The target is the Clp protease adaptor ClpS from a Lentimicrobiaceae bacterium.

Target sequence: MGTKEKTSVTPEVVEKEADLKNLILYNDDYNTFDFIIDSLVEVCGHDHNQAENCAIIAHHKGKCHIKKGNMDVIRPIYVEMTNRQITVEIV

Starting nanobody, numbered sequentially along its chain: QVQLQESGGGLVQPGGSLRLSCAASGSIADIVFMGWYRQPPGKQREWVATIFKAGRINYADSVKGRFAISRDNAKNTVYLQMNDLKPEDTAVYYCNALGGDGSSWGQGTQVTVSS

Computed backbone of the complex, before any changes:
């Protein structure tokens, strides 16, 4: 009796990876470090260390990757960050 | 894990109103936001509204001024008040939450606006 192993990747997982978007935070000279960090925690769900590291990277390198996910996750975050006048881009 | 259960869908005439409910249970302390999506017949799922833990609220342009999202923290329940309903609002409405383990979805509730 041939029984196929159930460890194969489902079509849903493959489609989810193909639909993944990246949210990028850009440096700006207007917002304070604390405001950016608080926003990353409150809006993106970062812990404080992750948020602090991202804020530092954006400051020094001009930008930082802050969230990866499908559009259902990224859109609410993008809208709120933009409403906070924080510069973000979906790529 | 967060579990979500929607209710309140149904059949309504154009211009009518419905209130959807989404009760959250499980690991609810880590929720970042809750919100609503909808999937019209034969179309892709589209964002409707989001409420963040701290109380910030955002709406899609197509529902702004007609729909209102709210939350009862004591009941861990998010509501979508839908007013001035139109045939194009016909869809399965899904509750969604982003938490510590990623996003969670409810089963969906059908809203049908008869023309």
């Amino acid at each position: 009796m041939g029984t196929k192993e159930k460890t194969s990747v489902t079509p849903e997982v493959v489609e989810k990876e193909a639909d993944l978007k990246n949210l990028i935070l850009y440096n700006d000279d207007y917002n304070t470090f604390d405001f950016i960090i608080d926003s990353l925690v409150e809006v993106c769900g970062h812990d404080h260390n992750q948020a602090e590291n991202c804020a530092i990277i954006a400051h020094h390198k001009g930008k930082c990757h802050i969230k990866k996910g499908n559009m259902d996750v990224i859109r609410p975050i993008y809208v709120e960050m933009t409403n906070r006048q924080i510069t973000v881009e979906i790529v | 894990q967060v579990q979500l259960q929607e209710s309140g869908g149904g059949l309504v005439q154009p211009g009518g109103s419905l209130r959807l409910s989404c009760a959250a249970s499980g690991s609810i302390a880590d929720i970042v936001f809750m919100g609503w999506y909808r999937q019209p017949p034969g179309k892709q799922r589209e964002w409707v509204a989001t409420i963040f833990k701290a109380g910030r609220i955002n709406y899609a342009d197509s529902v702004k001024g007609r729909f209102a999202i709210s939350r009862d923290n004591a009941k861990n329940t998010v509501y979508l008040q839908m007013n001035d309903l139109k045939p194009e609002d016909t869809a399965v409405y899904y509750c969604n939450a982003l938490g510590g383990d990623g996003s969670s979805w409810g089963q969906g509730t059908q809203v049908t606006v008869s023309s």

All structures and binding effects here are model predictions, not experimental findings.

What is the expected effect of p.Leu98Arg, in the binder's CDR3, relative to the starting design? Binding is likely to be severely impaired. Leu98 rests against the target's Val73, whereas with arginine the binder cannot be placed reliably on the target at all. A long, charged side chain probably suits this hydrophobic spot poorly, especially with the target's Lys67 nearby. The starting design remains the running best.

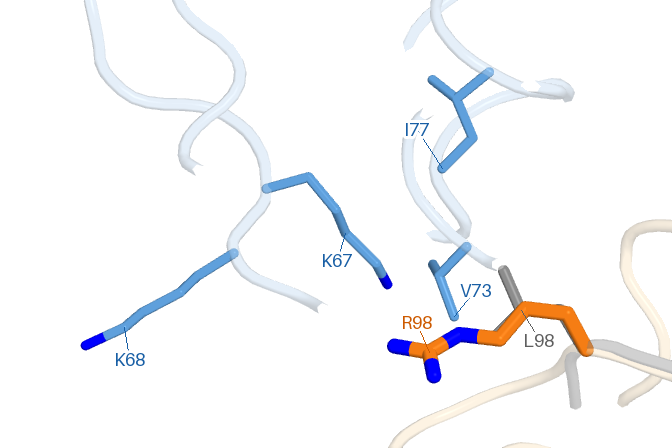
The p.Leu98Arg variant is laid onto the earlier pose, with the old side chain gray, the new one orange and target residues Lys67, Lys68, Val73 and Ile77 blue. Dashes in these pictures mark polar contacts in a single prediction; the text counts only contacts that most of the models share.

Is it true that p.Arg56Ser, in CDR2, would boost affinity? True, predicted affinity goes up. Arg56 forms a salt bridge with the target's Glu80, but also brings its positive charge close to the target's Arg84. Serine hydrogen-bonds to Glu80 without that repulsion, and the binder's Phe52 gains contact with the target's Pro76. The salt bridge may have been worth less than the like charge cost. Ser56 joins the running best.

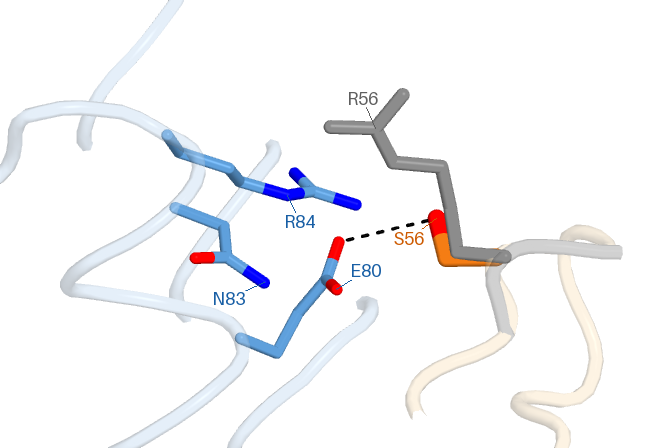
The p.Arg56Ser change is shown with target residues Glu80, Asn83 and Arg84.

Would you expect p.Val32Ile, in CDR1, to loosen the binder's hold? No, the modelled hold is essentially unchanged. Val32 lies against the target's Val43, in a helix, and Gly45, in the following loop. Isoleucine keeps only the Gly45 contact, so the extra carbon seems to be tolerated without adding anything useful. Valine stays.

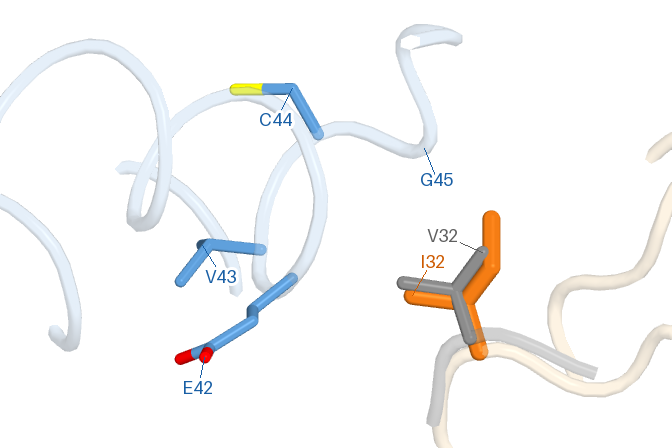
The p.Val32Ile change is shown with target residues Glu42, Val43, Cys44 and Gly45.

Does p.Ser56Gln give a stronger binder, a weaker binder or no change? The prediction is no real change. Serine's hydrogen bond to the target's Glu80 gives way to glutamine lying against that residue, and the pose shifts. Both side chains are neutral, which supports the idea that shedding arginine's charge matters more than any particular bond. The running best keeps serine.

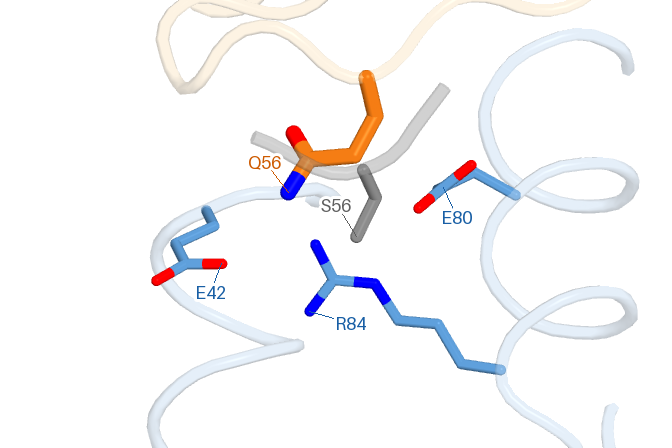
The p.Ser56Gln change is shown with target residues Glu42, Glu80 and Arg84.

Is the p.Val32Ile/p.Leu98Arg variant worse at binding than the running best? Yes, it is predicted to be far worse. No dependable pose emerges, so nothing can be said about what replaces the contacts of Val32 with the target's Val43 and Gly45, or of Leu98 with its Val73. Ile32 alone makes little difference and Arg98 alone causes a similar collapse, so arginine is the likely cause. Neither change is kept.

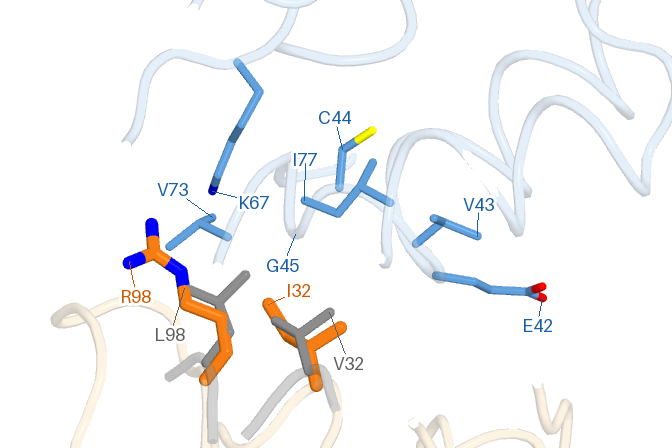
The p.Val32Ile/p.Leu98Arg changes are shown with target residues including Val43, Gly45, Lys67 and Val73.

How should p.Ala54Val, in CDR2, compare with the running best? Binding is likely to improve. Alanine only grazes the target's Glu42, while valine reaches far enough to sit against it. Glutamate has a hydrocarbon stretch beneath its charged tip, and a small hydrophobic side chain can plausibly bury some of that surface. Val54 is carried forward.

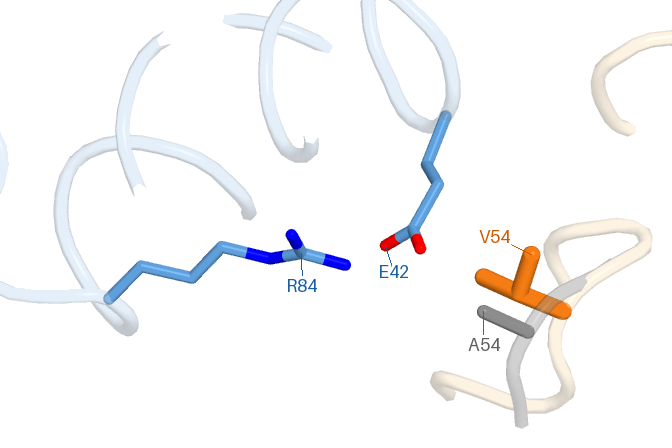
The p.Ala54Val change is shown with target residues Glu42 and Arg84.

True or false: would p.Thr50Asn, in CDR2, raise affinity? False; computed affinity goes down. Both residues touch the target's Pro76, so the contacts alone do not explain the loss. Threonine's methyl group may simply be a better partner for the nonpolar proline ring than asparagine's amide. Thr50 stays.

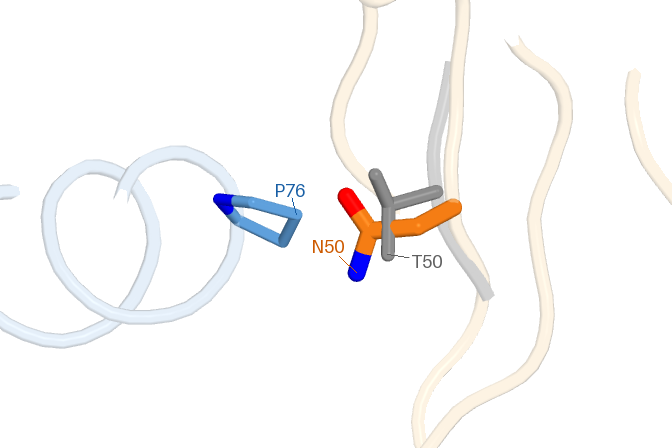
The p.Thr50Asn change is shown with the target's Pro76.

Would p.Gly100Ser, in CDR3, loosen the hold? No, the predicted hold is about the same. Neither glycine nor serine makes a lasting contact with the target here, and the small added side chain apparently leaves the interface undisturbed. The running best retains Gly100.

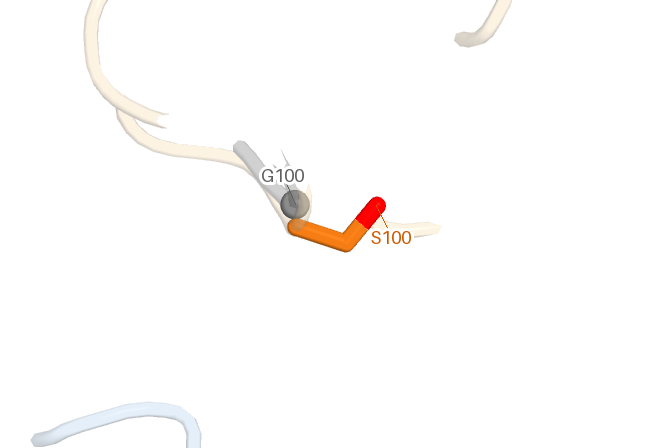
The p.Gly100Ser change is shown, with no target residue close enough to be drawn.

Where does p.Gly102Ser belong: stronger, weaker or no change? The model puts it under no appreciable change. This CDR3 position has no consistent contact with the target before or after, so serine's hydroxyl gains no partner there. Glycine is kept.

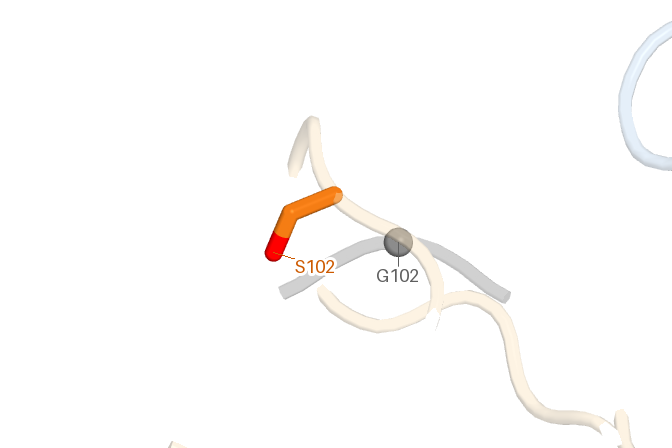
The p.Gly102Ser change is shown, with no target residue within drawing range.

Does the p.Phe33Tyr/p.Asn58Ser variant bind worse than the running best? Yes, it is computed to be worse. In CDR1, Tyr33 preserves phenylalanine's contacts with the target's Pro76 and Ile77 and adds a hydrogen bond to the backbone of its Val73. In CDR2, Asn58 lies against the target's Val79 and hydrogen-bonds to Glu80 and Asn83, whereas the shorter serine only brushes Val79 and Asn83. Those lost bonds are a plausible cause, but neither change is tested alone. Both are dropped.

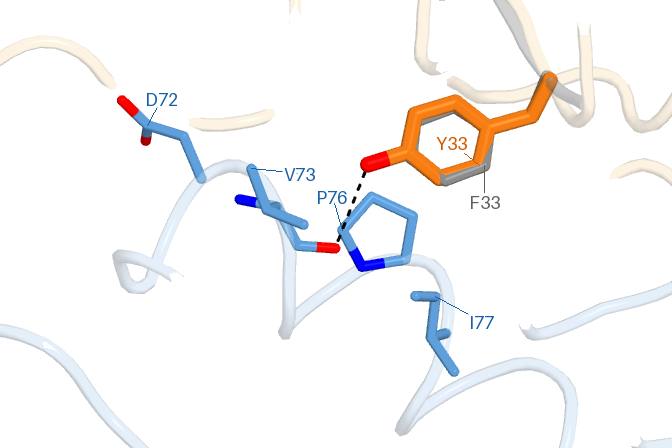
The p.Phe33Tyr change is shown with target residues Asp72, Val73, Pro76 and Ile77.

What outcome should we expect from p.Val54Glu? Binding is likely to be greatly impaired. Valine's contact with the target's Glu42 disappears, and the binder adopts a different pose in which Glu54 makes only glancing contact with the target's Lys67. In the original pose, two negative charges would be neighbours, and their repulsion probably drives the move. Val54 remains.

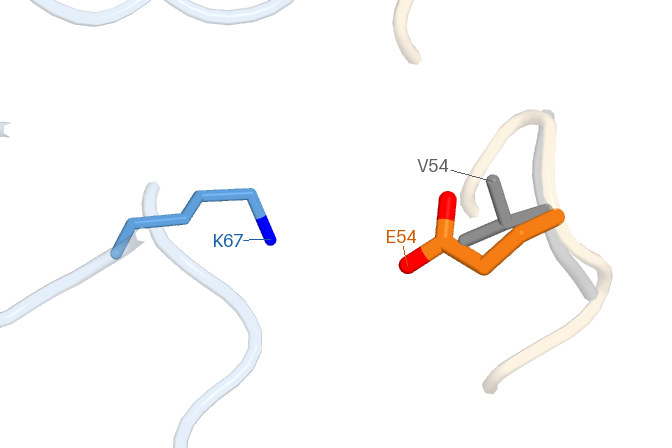
For p.Val54Glu, the old binder is laid onto the new pose, with the target's Lys67 drawn.

Is it true that p.Asn58Leu would increase affinity? False; predicted affinity falls. Leucine keeps the contact with the target's Val79 and adds one with Pro76, but cannot make asparagine's hydrogen bonds to Glu80 and Asn83. The binder's Trp47 also loses touch with Val79. Added hydrophobic contact seems a poor exchange for polar partners on this part of the helix, and Asn58 stays.

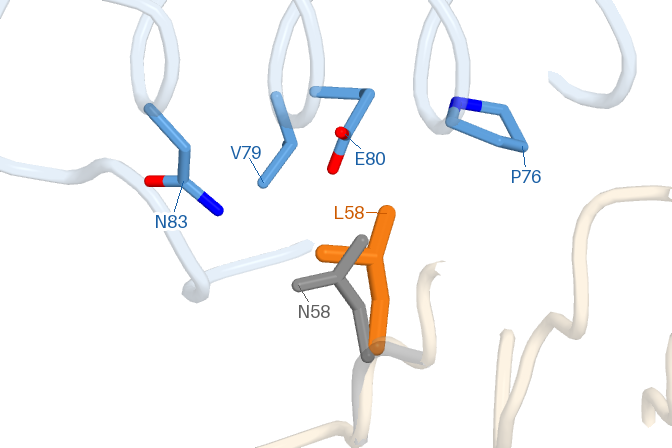
For p.Asn58Leu, the old binder is laid onto the new pose, with target residues Pro76, Val79, Glu80 and Asn83 drawn.

Would you expect p.Phe52Tyr, in CDR2, to loosen the hold? Yes, the modelled hold loosens. Phe52 sits against the target's Val43 and Glu80. Tyrosine keeps Glu80, touches Pro76 and hydrogen-bonds to its backbone, but gives up Val43, while the binder's Leu98 loses the target's Val73. Accommodating the hydroxyl may cost more in hydrophobic fit than the new bond returns. Phenylalanine is retained.

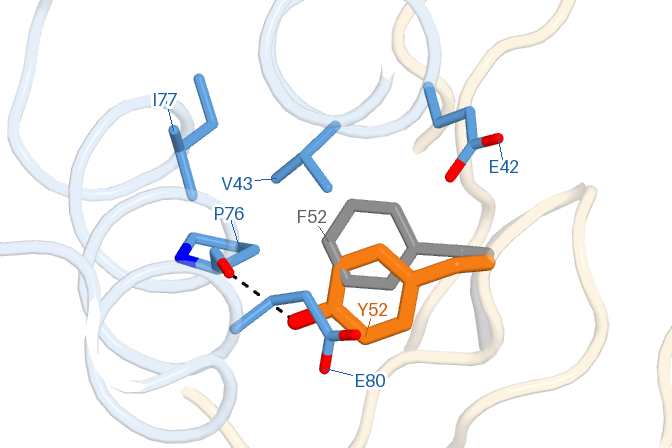
The p.Phe52Tyr change is shown with target residues Glu42, Val43, Pro76, Ile77 and Glu80.

Is p.Leu98Gln/p.Gly99Leu, in CDR3, a stronger binder, a weaker one or neither? It is predicted to be stronger. Gln98 lies against the target's Val73 just as leucine does. Leu99 lightly touches the target's Lys67, where glycine has no stable contact, and the binder's Trp47 gains contact with the target's Pro76. Position 98 can evidently accept a neutral polar residue, and replacing glycine may steady the loop, but the credit cannot be divided between the changes. Both enter the running best.

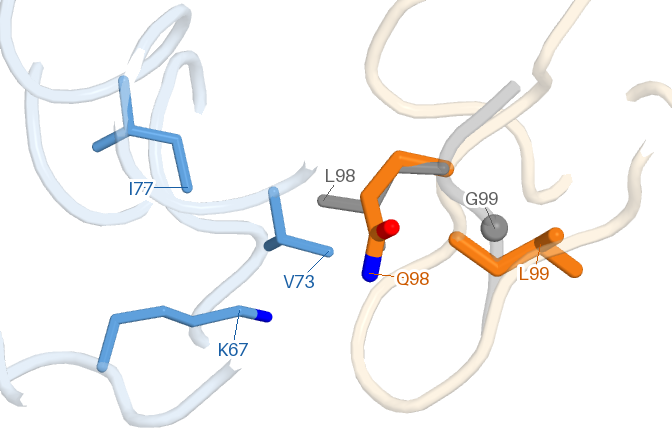
The p.Leu98Gln/p.Gly99Leu changes are shown with target residues Lys67, Val73 and Ile77.

Is the p.Phe33Gly variant a poorer binder than the running best? Yes, the prediction is poorer. Removing the ring removes this position's contacts with the target's Pro76 and Ile77. The binder's Gln98 leaves Val73 to touch the target's Ile77 and hydrogen-bond to the backbone of its Val43, but that rearrangement apparently cannot replace a large hydrophobic side chain. Phe33 stays.

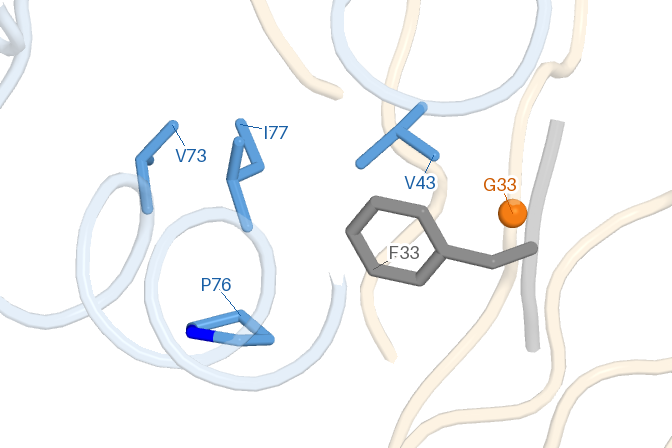
The p.Phe33Gly change is shown with target residues Val43, Val73, Pro76 and Ile77.

How is p.Gln98Ile expected to fare against the running best? Binding is likely to be impaired. Both side chains contact the target's Val73, so the contacts offer no clear explanation. Isoleucine branches next to the backbone, unlike glutamine or leucine, and may fit less easily. Hydrophobicity alone does not seem to decide this position, and Gln98 is kept.

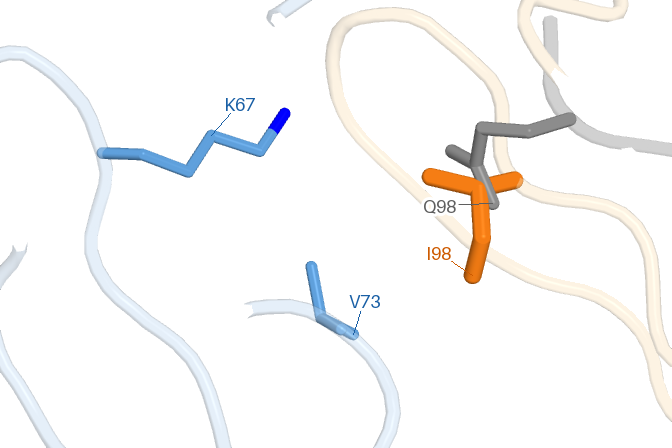
The p.Gln98Ile change is shown with target residues Lys67 and Val73.

True or false: with Gln98 and Leu99 now in the loop, would p.Gly102Ser boost affinity? False; computed affinity stays about level. Position 102 still makes no sustained contact with the target as either residue, so the altered loop seems to give serine nothing new to do. Gly102 remains.

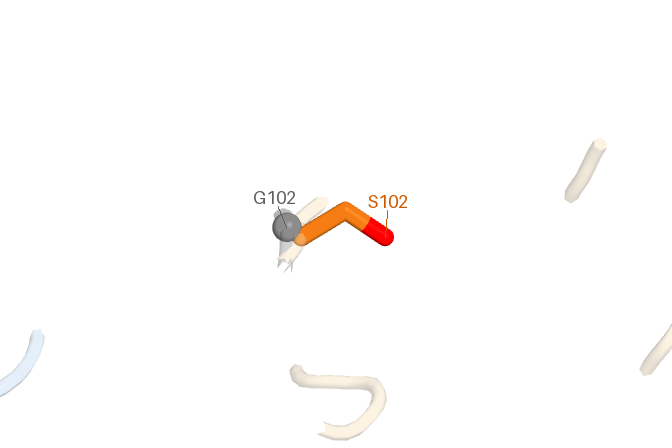
The p.Gly102Ser change is shown in the altered loop, with no target residue near enough to be drawn.

Would p.Phe33Gln/p.Phe52Tyr loosen the binder's hold? Yes, it is predicted to loosen greatly. Where Phe33 rests on the target's Pro76 and Ile77, glutamine only skims those residues and Val43. Tyr52 again trades Val43 for contact and a backbone hydrogen bond with Pro76, while keeping Glu80. The binder's Gln98 gains a hydrogen bond to the backbone of the target's Val73. Tyr52 alone is unfavourable in an earlier design, and losing the ring at 33 probably compounds that. Neither change is kept.

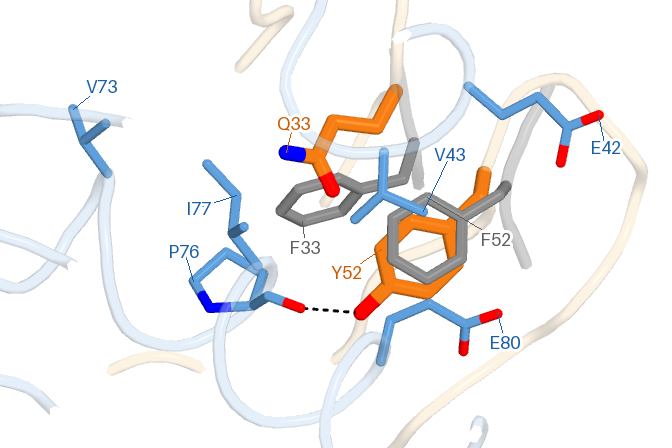
The p.Phe33Gln/p.Phe52Tyr changes are shown with target residues including Val43, Val73, Pro76, Ile77 and Glu80.

Which bin takes p.Val32Asn/p.Phe52Tyr: stronger, weaker or no change? It is modelled as a much weaker binder. Asparagine gives up valine's contacts with the target's Val43 and Gly45 for faint ones with Cys44 and Gly45. Tyr52 once more lies against Pro76 and Glu80, bonding to the proline's backbone and leaving Val43. Both positions thus abandon the same hydrophobic residue, which may explain the size of the loss, although Asn32 is not tested alone. The running best is unchanged.

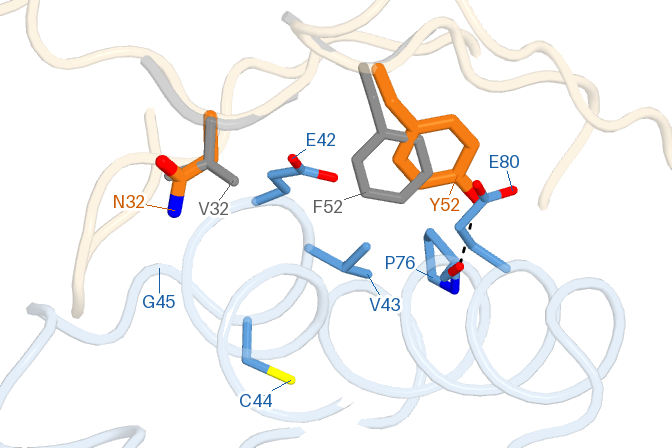
The p.Val32Asn/p.Phe52Tyr changes are shown with target residues including Val43, Cys44, Gly45, Pro76 and Glu80.

The best design overall carries p.Ala54Val/p.Arg56Ser/p.Leu98Gln/p.Gly99Leu. It is predicted to bind far better than the starting nanobody, and its interface is modelled with confidence.

Final sequence: QVQLQESGGGLVQPGGSLRLSCAASGSIADIVFMGWYRQPPGKQREWVATIFKVGSINYADSVKGRFAISRDNAKNTVYLQMNDLKPEDTAVYYCNAQLGDGSSWGQGTQVTVSS

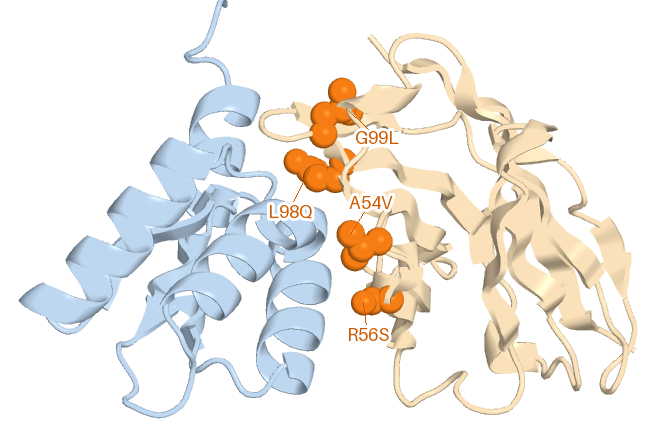
The whole final complex is shown, with the target pale blue, the binder pale orange and the side chains that differ from the start as orange spheres.

What, then, does this target want from a binder? The predictions favor nonpolar cover for its helical patch around Val43, Pro76 and Ile77. The binder supplies this through valine or isoleucine at 32, an aromatic ring at 33, threonine at 50 and phenylalanine at 52. Its framework contributes too, though these residues are never varied: Trp47 lies against the target's Arg75, Pro76 and Val79, while the target's Asp72 takes a salt bridge from Arg45, a backbone hydrogen bond from Tyr37 and contact from Trp105.

Around that patch, the predictions favor uncharged side chains matched to their neighbours. That means valine at 54 against the target's Glu42, serine or glutamine at 56 beside its Glu80, and asparagine at 58 to hydrogen-bond with its Glu80 and Asn83. In CDR3 they favor Gln98, against the target's Val73, together with Leu99. Serine at 100 or 102 makes little difference where tried, although in the final design the backbone of Gly100 hydrogen-bonds to the target's Lys67.

The predictions argue against arginine at 56 or 98, glutamate at 54, isoleucine at 98, leucine at 58 and loss of the ring at 33. They also discourage asparagine at 50 and tyrosine at 52: on this surface, a new polar group or hydrogen bond does not appear to repay the loss of a good hydrophobic fit.